# Mutating a nanobody against a strand and helix of Chlorobium acylphosphatase

This site on acylphosphatase from Chlorobium sp. poses a mixed chemical problem. A strand offers backbone groups for hydrogen bonding, while hydrophobic and charged side chains lie close together along it and the neighbouring helix. A binder has to cover the nonpolar surface without leaving buried polar groups unpaired. All structures and outcomes here come from computation, and no affinity is measured.

Target sequence: MTKRVRLHVSGLVQGVGFRKLIERVACGHSLDGWVRNQPDGRVEIEAQVPAKDVEELLKKAGCGSSMSQVTEIKITDLLPDEKQKGLTIRF

Starting nanobody: QVQLVESGGGLAKPGGSLRLSCVATGTGFKILSAGWYRQAPGKDRELVAEITEDGSTKYADSVKGRFTISRDDAKNAVYLQMSDLKSEDTAVYYCNIKPRFPTPRGPIRLSYWGQGTRVTVSS

In silico complex, binder last:
Amino acid sequence: MTKRVRLHVSGLVQGVGFRKLIERVACGHSLDGWVRNQPDGRVEIEAQVPAKDVEELLKKAGCGSSMSQVTEIKITDLLPDEKQKGLTIRF
Amino acid sequence: QVQLVESGGGLAKPGGSLRLSCVATGTGFKILSAGWYRQAPGKDRELVAEITEDGSTKYADSVKGRFTISRDDAKNAVYLQMSDLKSEDTAVYYCNIKPRFPTPRGPIRLSYWGQGTRVTVSS
């Protein structure tokens, strides 16, 4: 079963290699979607993954990169989108 | 993995009642806090009611005495009993659930939000 989620990641998460961490997770888990910085300092992630992989995505994102400090992740379920392929970094 | 199912919204007349339900499905998680928020068109989302792990509650001034939040931990459910509804209660109501989530670098707060359920109060 495929799940699509929107994540908003709060904390010290911009300029610390966090988007690159998410890109590496995507390569290892067949994650489709995108990641981008938000003007308010958060990182926004849209991810489409097998349902069994959602918890690992949350663990990896919550742990963060070595220079990051994640304080909260807001999670919203979305309807799956068959058009999404691979993960991109958006600006 | 957690899924939120919101229900109980709809159309009501002034002075009427509705009961909103939010059920979180999934294994192995414990709700630290939960709440209901609402957003009227063109306005910011505002807190309506919150309930913490110990059962303490907090209400917006505009709903005190009319709305009651409760939780049923056995069902992983949060409820909002709305009584004496007024036209200004018209909004989309969102459930928010915040479980504790462990990571190798310590626990973080997750914040799950429902898709919203519409409440319309009209005379």

Residues are numbered sequentially along each chain, without an antibody numbering scheme, and every mutation is in the binder. In the starting model, binder R109, S111 and W113 pair with the strand backbone at target I73 and I75. Earlier in the binder's CDR3 loop, F101, T103 and P104 rest on the helix, and R105 reaches the loop that follows it.

## Step 1: F101P, S111L and Y112G

Binder F101 lies against target E55, L58 and K59. Binder S111 pairs with the backbone of target I73 and I75 and touches K74, while binder Y112 covers target I75. The predicted effect of replacing all three is negative, and the starting design remains the running best. The variant has no reliable pose. Losing two aromatic rings plausibly costs packing, although the mutations cannot be judged separately.

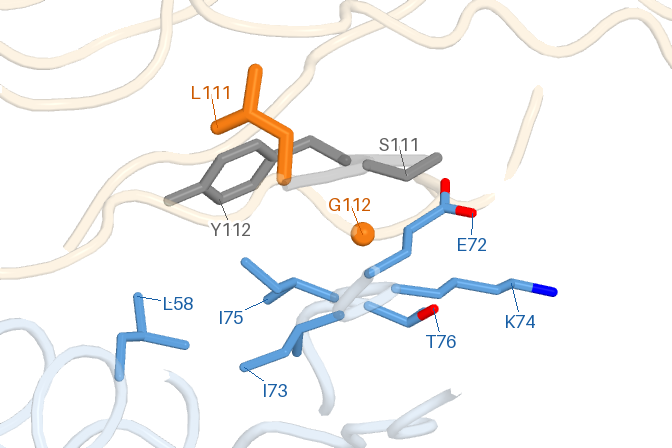
S111L and Y112G are laid onto the earlier design's pose near target L58 and I73 to I75, with old side chains gray, new ones orange and target residues blue. These views use one predicted model apiece and draw its polar contacts as dashes; the text follows the consensus of the predictions, so the two can differ.

## Step 2: F101D, I108L and S111N

These mutations alter the helix contact at F101, the strand-pairing residue S111, and I108, which touches target I73. The variant comes out behind in the prediction and cannot be placed with confidence. An aspartate may be poorly suited beside target E55 and L58, but its share is not isolated.

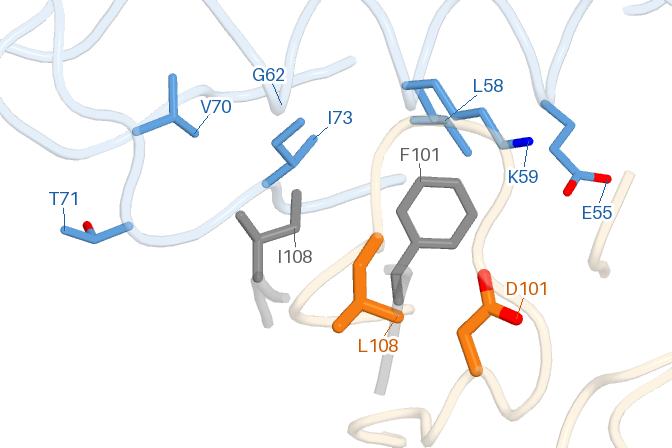
I108L and F101D are laid onto the earlier design's pose beside target E55, L58, K59 and I73.

## Step 3: P102G and Y112I

Binder P102 has no steady target contact, whereas Y112 rests on target I75. Together the mutations are predicted to impair binding. No dependable pose emerges, so a looser loop and a poorer fit at the strand are only possible explanations.

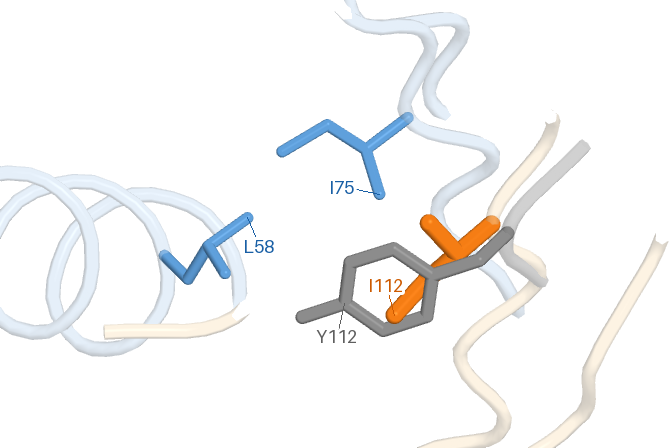
Y112I is shown with target L58 and I75.

## Step 4: R105T and S111Y

Binder R105 donates hydrogen bonds to the backbone of target C63 and S65, and binder S111 lies along the strand. Predicted binding is reduced, and the variant's placement is uncertain. Threonine is probably too short to replace the arginine's bonds, though the bulky tyrosine could also contribute.

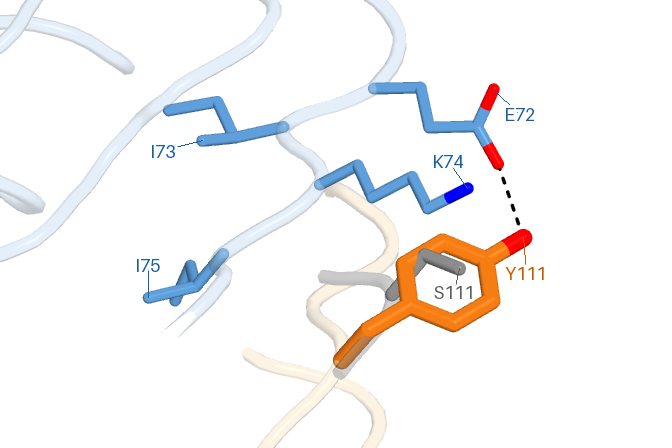
S111Y is shown beside target E72 to I75.

## Step 5: R109H and S111L

Binder R109 forms a salt bridge with target E72 and, like binder S111, pairs with the backbone of target I73. The double mutation is predicted to destabilize the complex, leaving no trustworthy pose. Histidine is shorter than arginine and mostly neutral, so a lost charge pair is one possible cause.

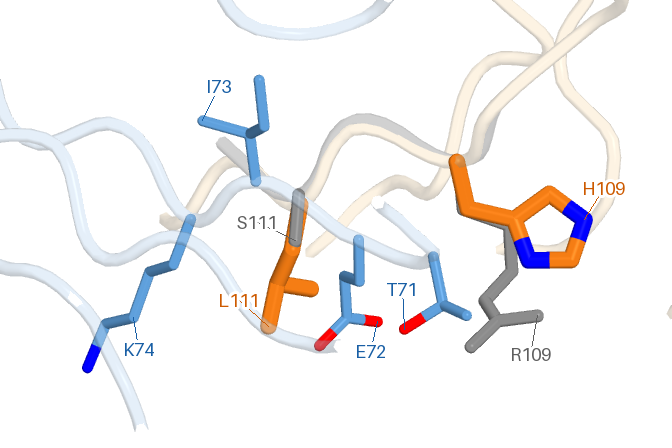
S111L and R109H are shown along target T71 to K74.

## Step 6: F101V

This mutation replaces only the ring that lies across target E55, L58 and K59. The predicted effect is negative. Although the new contacts cannot be read reliably, the result suggests that hydrophobicity alone is insufficient here. Valine probably lacks the reach and area to cover the leucine and the aliphatic stems of its charged neighbours.

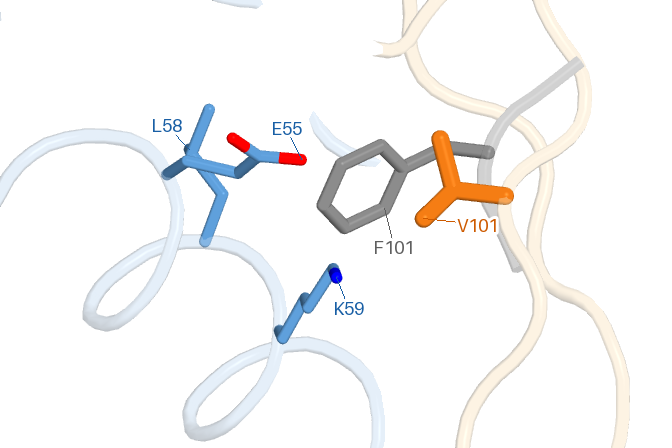
F101V is shown with target E55, L58 and K59.

## Step 7: L110Q

Binder L110 sits against target I73 and I75. With glutamine in its place, the design comes out behind in the prediction and has no well-defined pose. A likely reason is that an amide gives up water without finding polar partners between two isoleucine side chains.

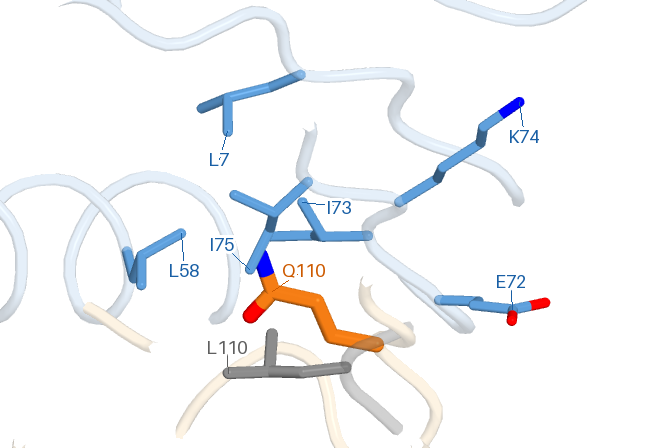
L110Q is laid onto the earlier design's pose near target L7, L58, I73 and I75.

## Step 8: P104E

Binder P104 rests on target C63 at the end of the helix. The mutation is predicted to improve binding by a large margin, and this variant becomes the running best. E104 itself only grazes target C63. Elsewhere, binder K98 gains a salt bridge with target E72, binder T103 gains contact with target C63, and binder L110 loses contact with target I73. The benefit therefore seems indirect, perhaps because removing the proline lets CDR3 settle differently.

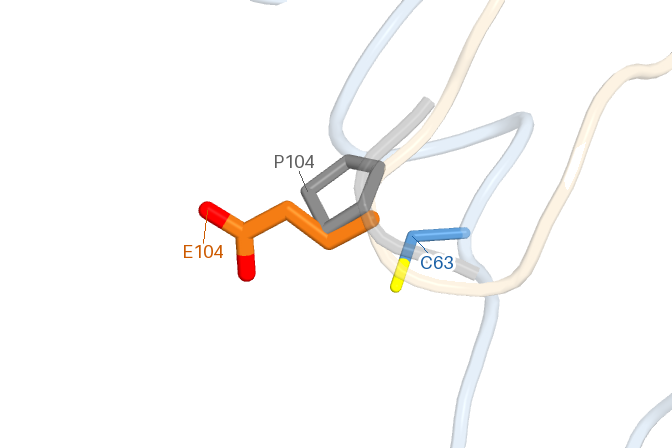
P104E is shown beside target C63.

## Step 9: I108L and R109S

In the new running best, I108 touches target V70 and I73. Binder R109 pairs with the backbone of target T71 and I73 and forms a salt bridge with target E72. Predicted binding is sharply reduced, and the variant cannot be positioned reliably. Serine cannot keep the salt bridge and leucine branches differently from isoleucine, so either may contribute.

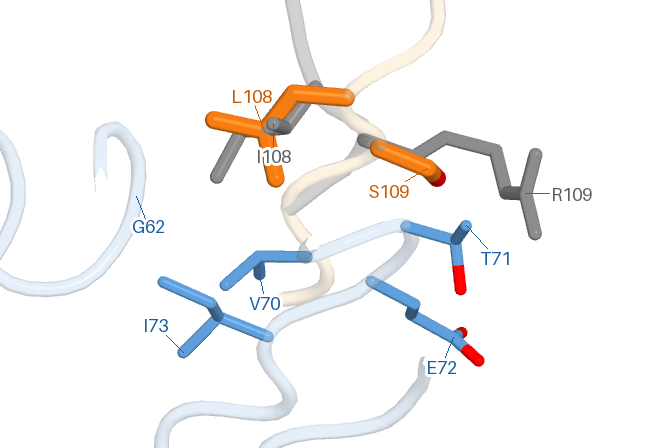
I108L and R109S are shown with target G62 and V70 to I73.

## Step 10: R105K

Binder R105 now hydrogen-bonds to the backbone of target C63, S65 and S68. The predicted effect of lysine is strongly negative. K105 reaches the same three residues, although binder K98 and S111 lose their contacts with target E72. Arginine's broad guanidinium group may satisfy several carbonyls with better geometry, but the contacts alone do not explain so large a drop.

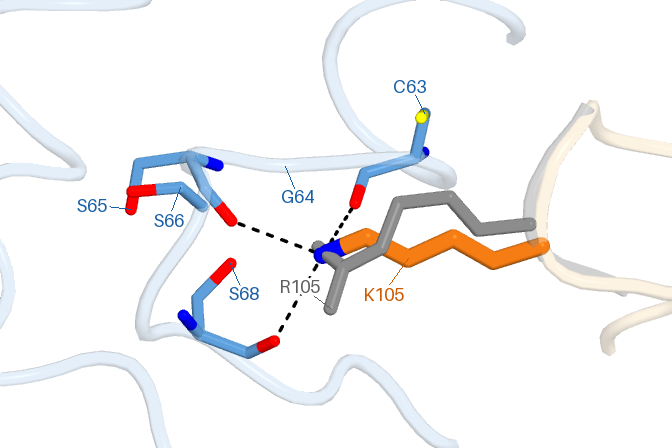
R105K is shown with target C63 to S66 and S68.

## Step 11: G28K and S111V

Binder G28, in CDR1, has no steady target contact. Binder S111 touches target E72 and K74 while pairing with the strand. The combination is predicted to impair binding and is not kept. V111 preserves the serine's contacts, and K28 finds no lasting partner. Binder W113 and Q115 gain hydrogen bonds to the target backbone, while the binder's K98 salt bridge disappears. These mixed changes offer no clear cause.

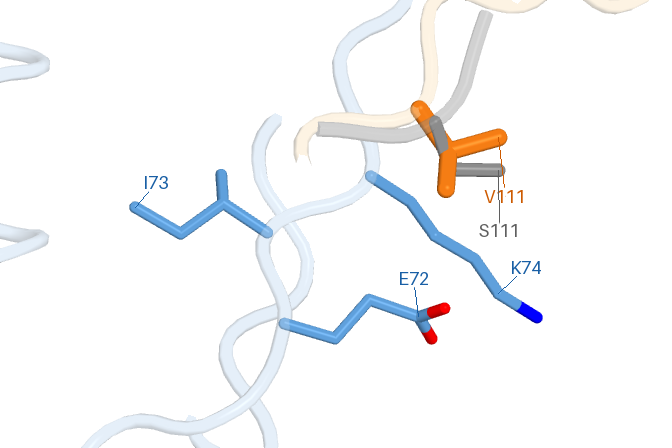
S111V is shown beside target E72, I73 and K74.

## Step 12: G28K

The same CDR1 glycine, which has no regular partner on the target, is now mutated alone. The variant comes out behind in the prediction. K28 stays unpaired, and binder K98 loses its bridge to target E72 despite contacts gained elsewhere. Lysine may restrict the loop backbone while offering nothing in return in this setting.

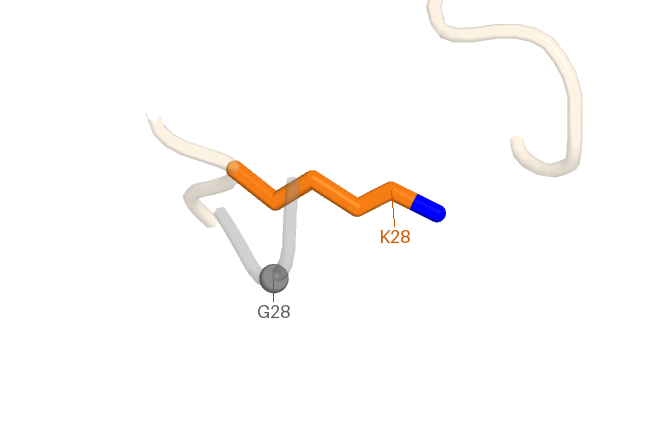
G28K is shown with the old binder laid onto the new pose and no target residue close enough to draw.

## Step 13: R105K and S111V

This pair changes the arginine bonded to target C63, S65 and S68 and the serine lying against target E72 and K74. It is predicted to destabilize the complex, so the P104E design remains the running best. Both new residues keep the old contacts, but the binder's K98 salt bridge is lost. The drop is smaller than with R105K alone, suggesting that valine offsets part of the lysine's cost.

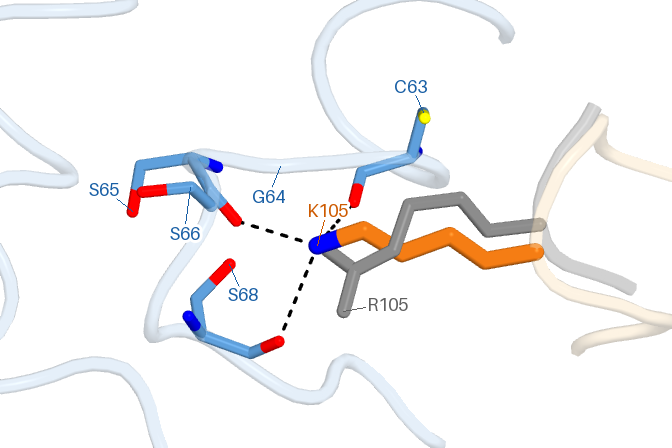
R105K is shown against the target segment that includes C63, S65 and S68.

## Step 14: G28K, F29Y and S111V

Neither G28 nor F29 of the binder touches the target steadily, while S111 pairs with the strand. Predicted binding is improved, and all three mutations enter the running best. Y29 hydrogen-bonds to target E55, and binder K28 forms a salt bridge with the same glutamate. V111 keeps the strand contacts, and binder I108 gains target T71.

Only F29Y separates this variant from that of step 11, so the added hydroxyl makes the difference in this background, probably by anchoring CDR1 to the helix. The binder's K98 bridge is lost here too, so a favorable prediction does not require it.

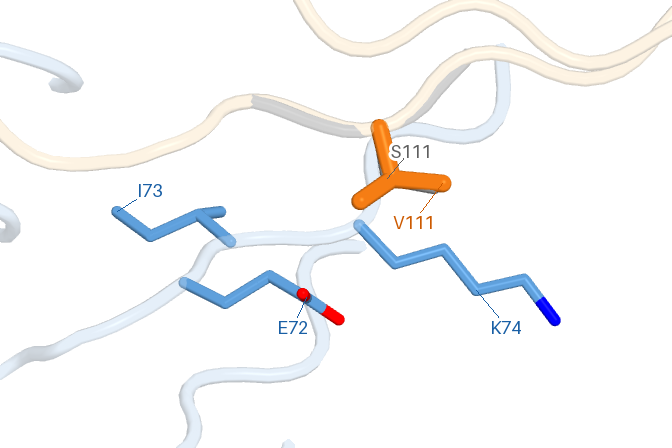
S111V is shown along target E72 to K74.

## Step 15: L110I

In the running best, L110 rests on target I75. Exchanging it for its isomer has a negative predicted effect. I110 touches target I73 instead of I75, suggesting that branching closer to the backbone puts the hydrophobic bulk in a less useful place.

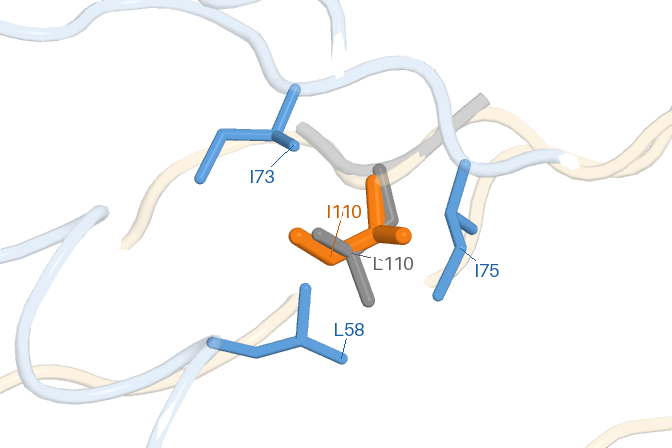
L110I is shown with target L58, I73 and I75.

## Step 16: K28Y and P99I

Binder K28 forms a salt bridge with target E55, while binder P99 makes no steady target contact. The pair is predicted to stabilize the complex and is carried forward. Neither Y28 nor I99 touches the target consistently, so the contacts do not explain the gain. A change in loop shape is possible, but neither mutation can be credited alone.

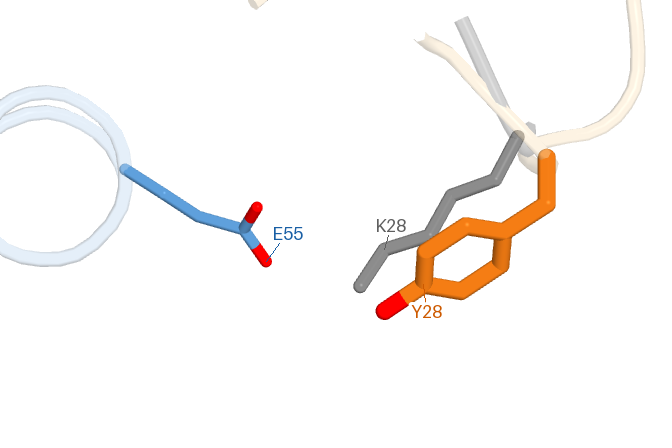
K28Y is shown with target E55.

## Step 17: I108V and V111S

Binder I108 lies against target V70, T71 and I73, and binder V111 touches target E72 and K74. The variant comes out behind in the prediction and is set aside. S111 keeps the valine's contacts, while V108 retains target V70 but trades T71 and I73 for G62 and E72. Binder P102 also loses its backbone hydrogen bond to target K59. The smaller side chains may fill the interface less well, though their effects are not separated.

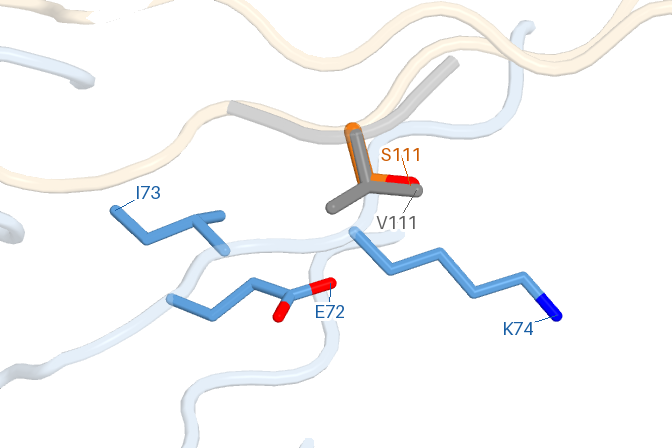
V111S is shown beside target E72, I73 and K74.

## The best design and what the target favors

The best design comes from step 16 and carries G28Y, F29Y, P99I, P104E and S111V. It comes out far ahead of the start in the prediction, with a confidently modelled interface.

Final nanobody: QVQLVESGGGLAKPGGSLRLSCVATGTYYKILSAGWYRQAPGKDRELVAEITEDGSTKYADSVKGRFTISRDDAKNAVYLQMSDLKSEDTAVYYCNIKIRFPTERGPIRLVYWGQGTRVTVSS

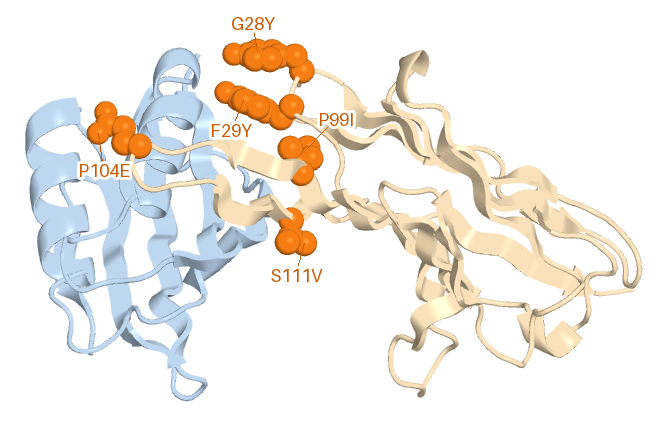
The whole final complex is shown with the target pale blue, the binder pale orange and the side chains that differ from the start as orange spheres.

The predictions favor a CDR3 that runs alongside the target strand, with binder R109 and V111 pairing to the backbone of target T71, I73 and I75. Binder I108, L110 and Y112 cover the strand's hydrophobic side chains, binder R109 meets the charge of target E72, and binder W113 rests on target K74. Leucine at binder position 110 is preferred to both glutamine and isoleucine. The evidence for its neighbours comes from combined mutations and is less direct.

Along the helix and the following loop, the predictions favor a large ring at binder position 101, an arginine at 105 to bond with the target backbone, and a tyrosine at 29 to reach target E55. Glutamate is strongly preferred to proline at binder position 104 despite making little contact, which suggests that loop shape matters as well.

The predictions argue against shrinking binder F101, making L110 polar, or assuming that conservative swaps such as R105K and L110I are harmless. They also caution against judging a design by its salt bridges, since those of binder K98 and K28 both disappear in steps that improve predicted binding.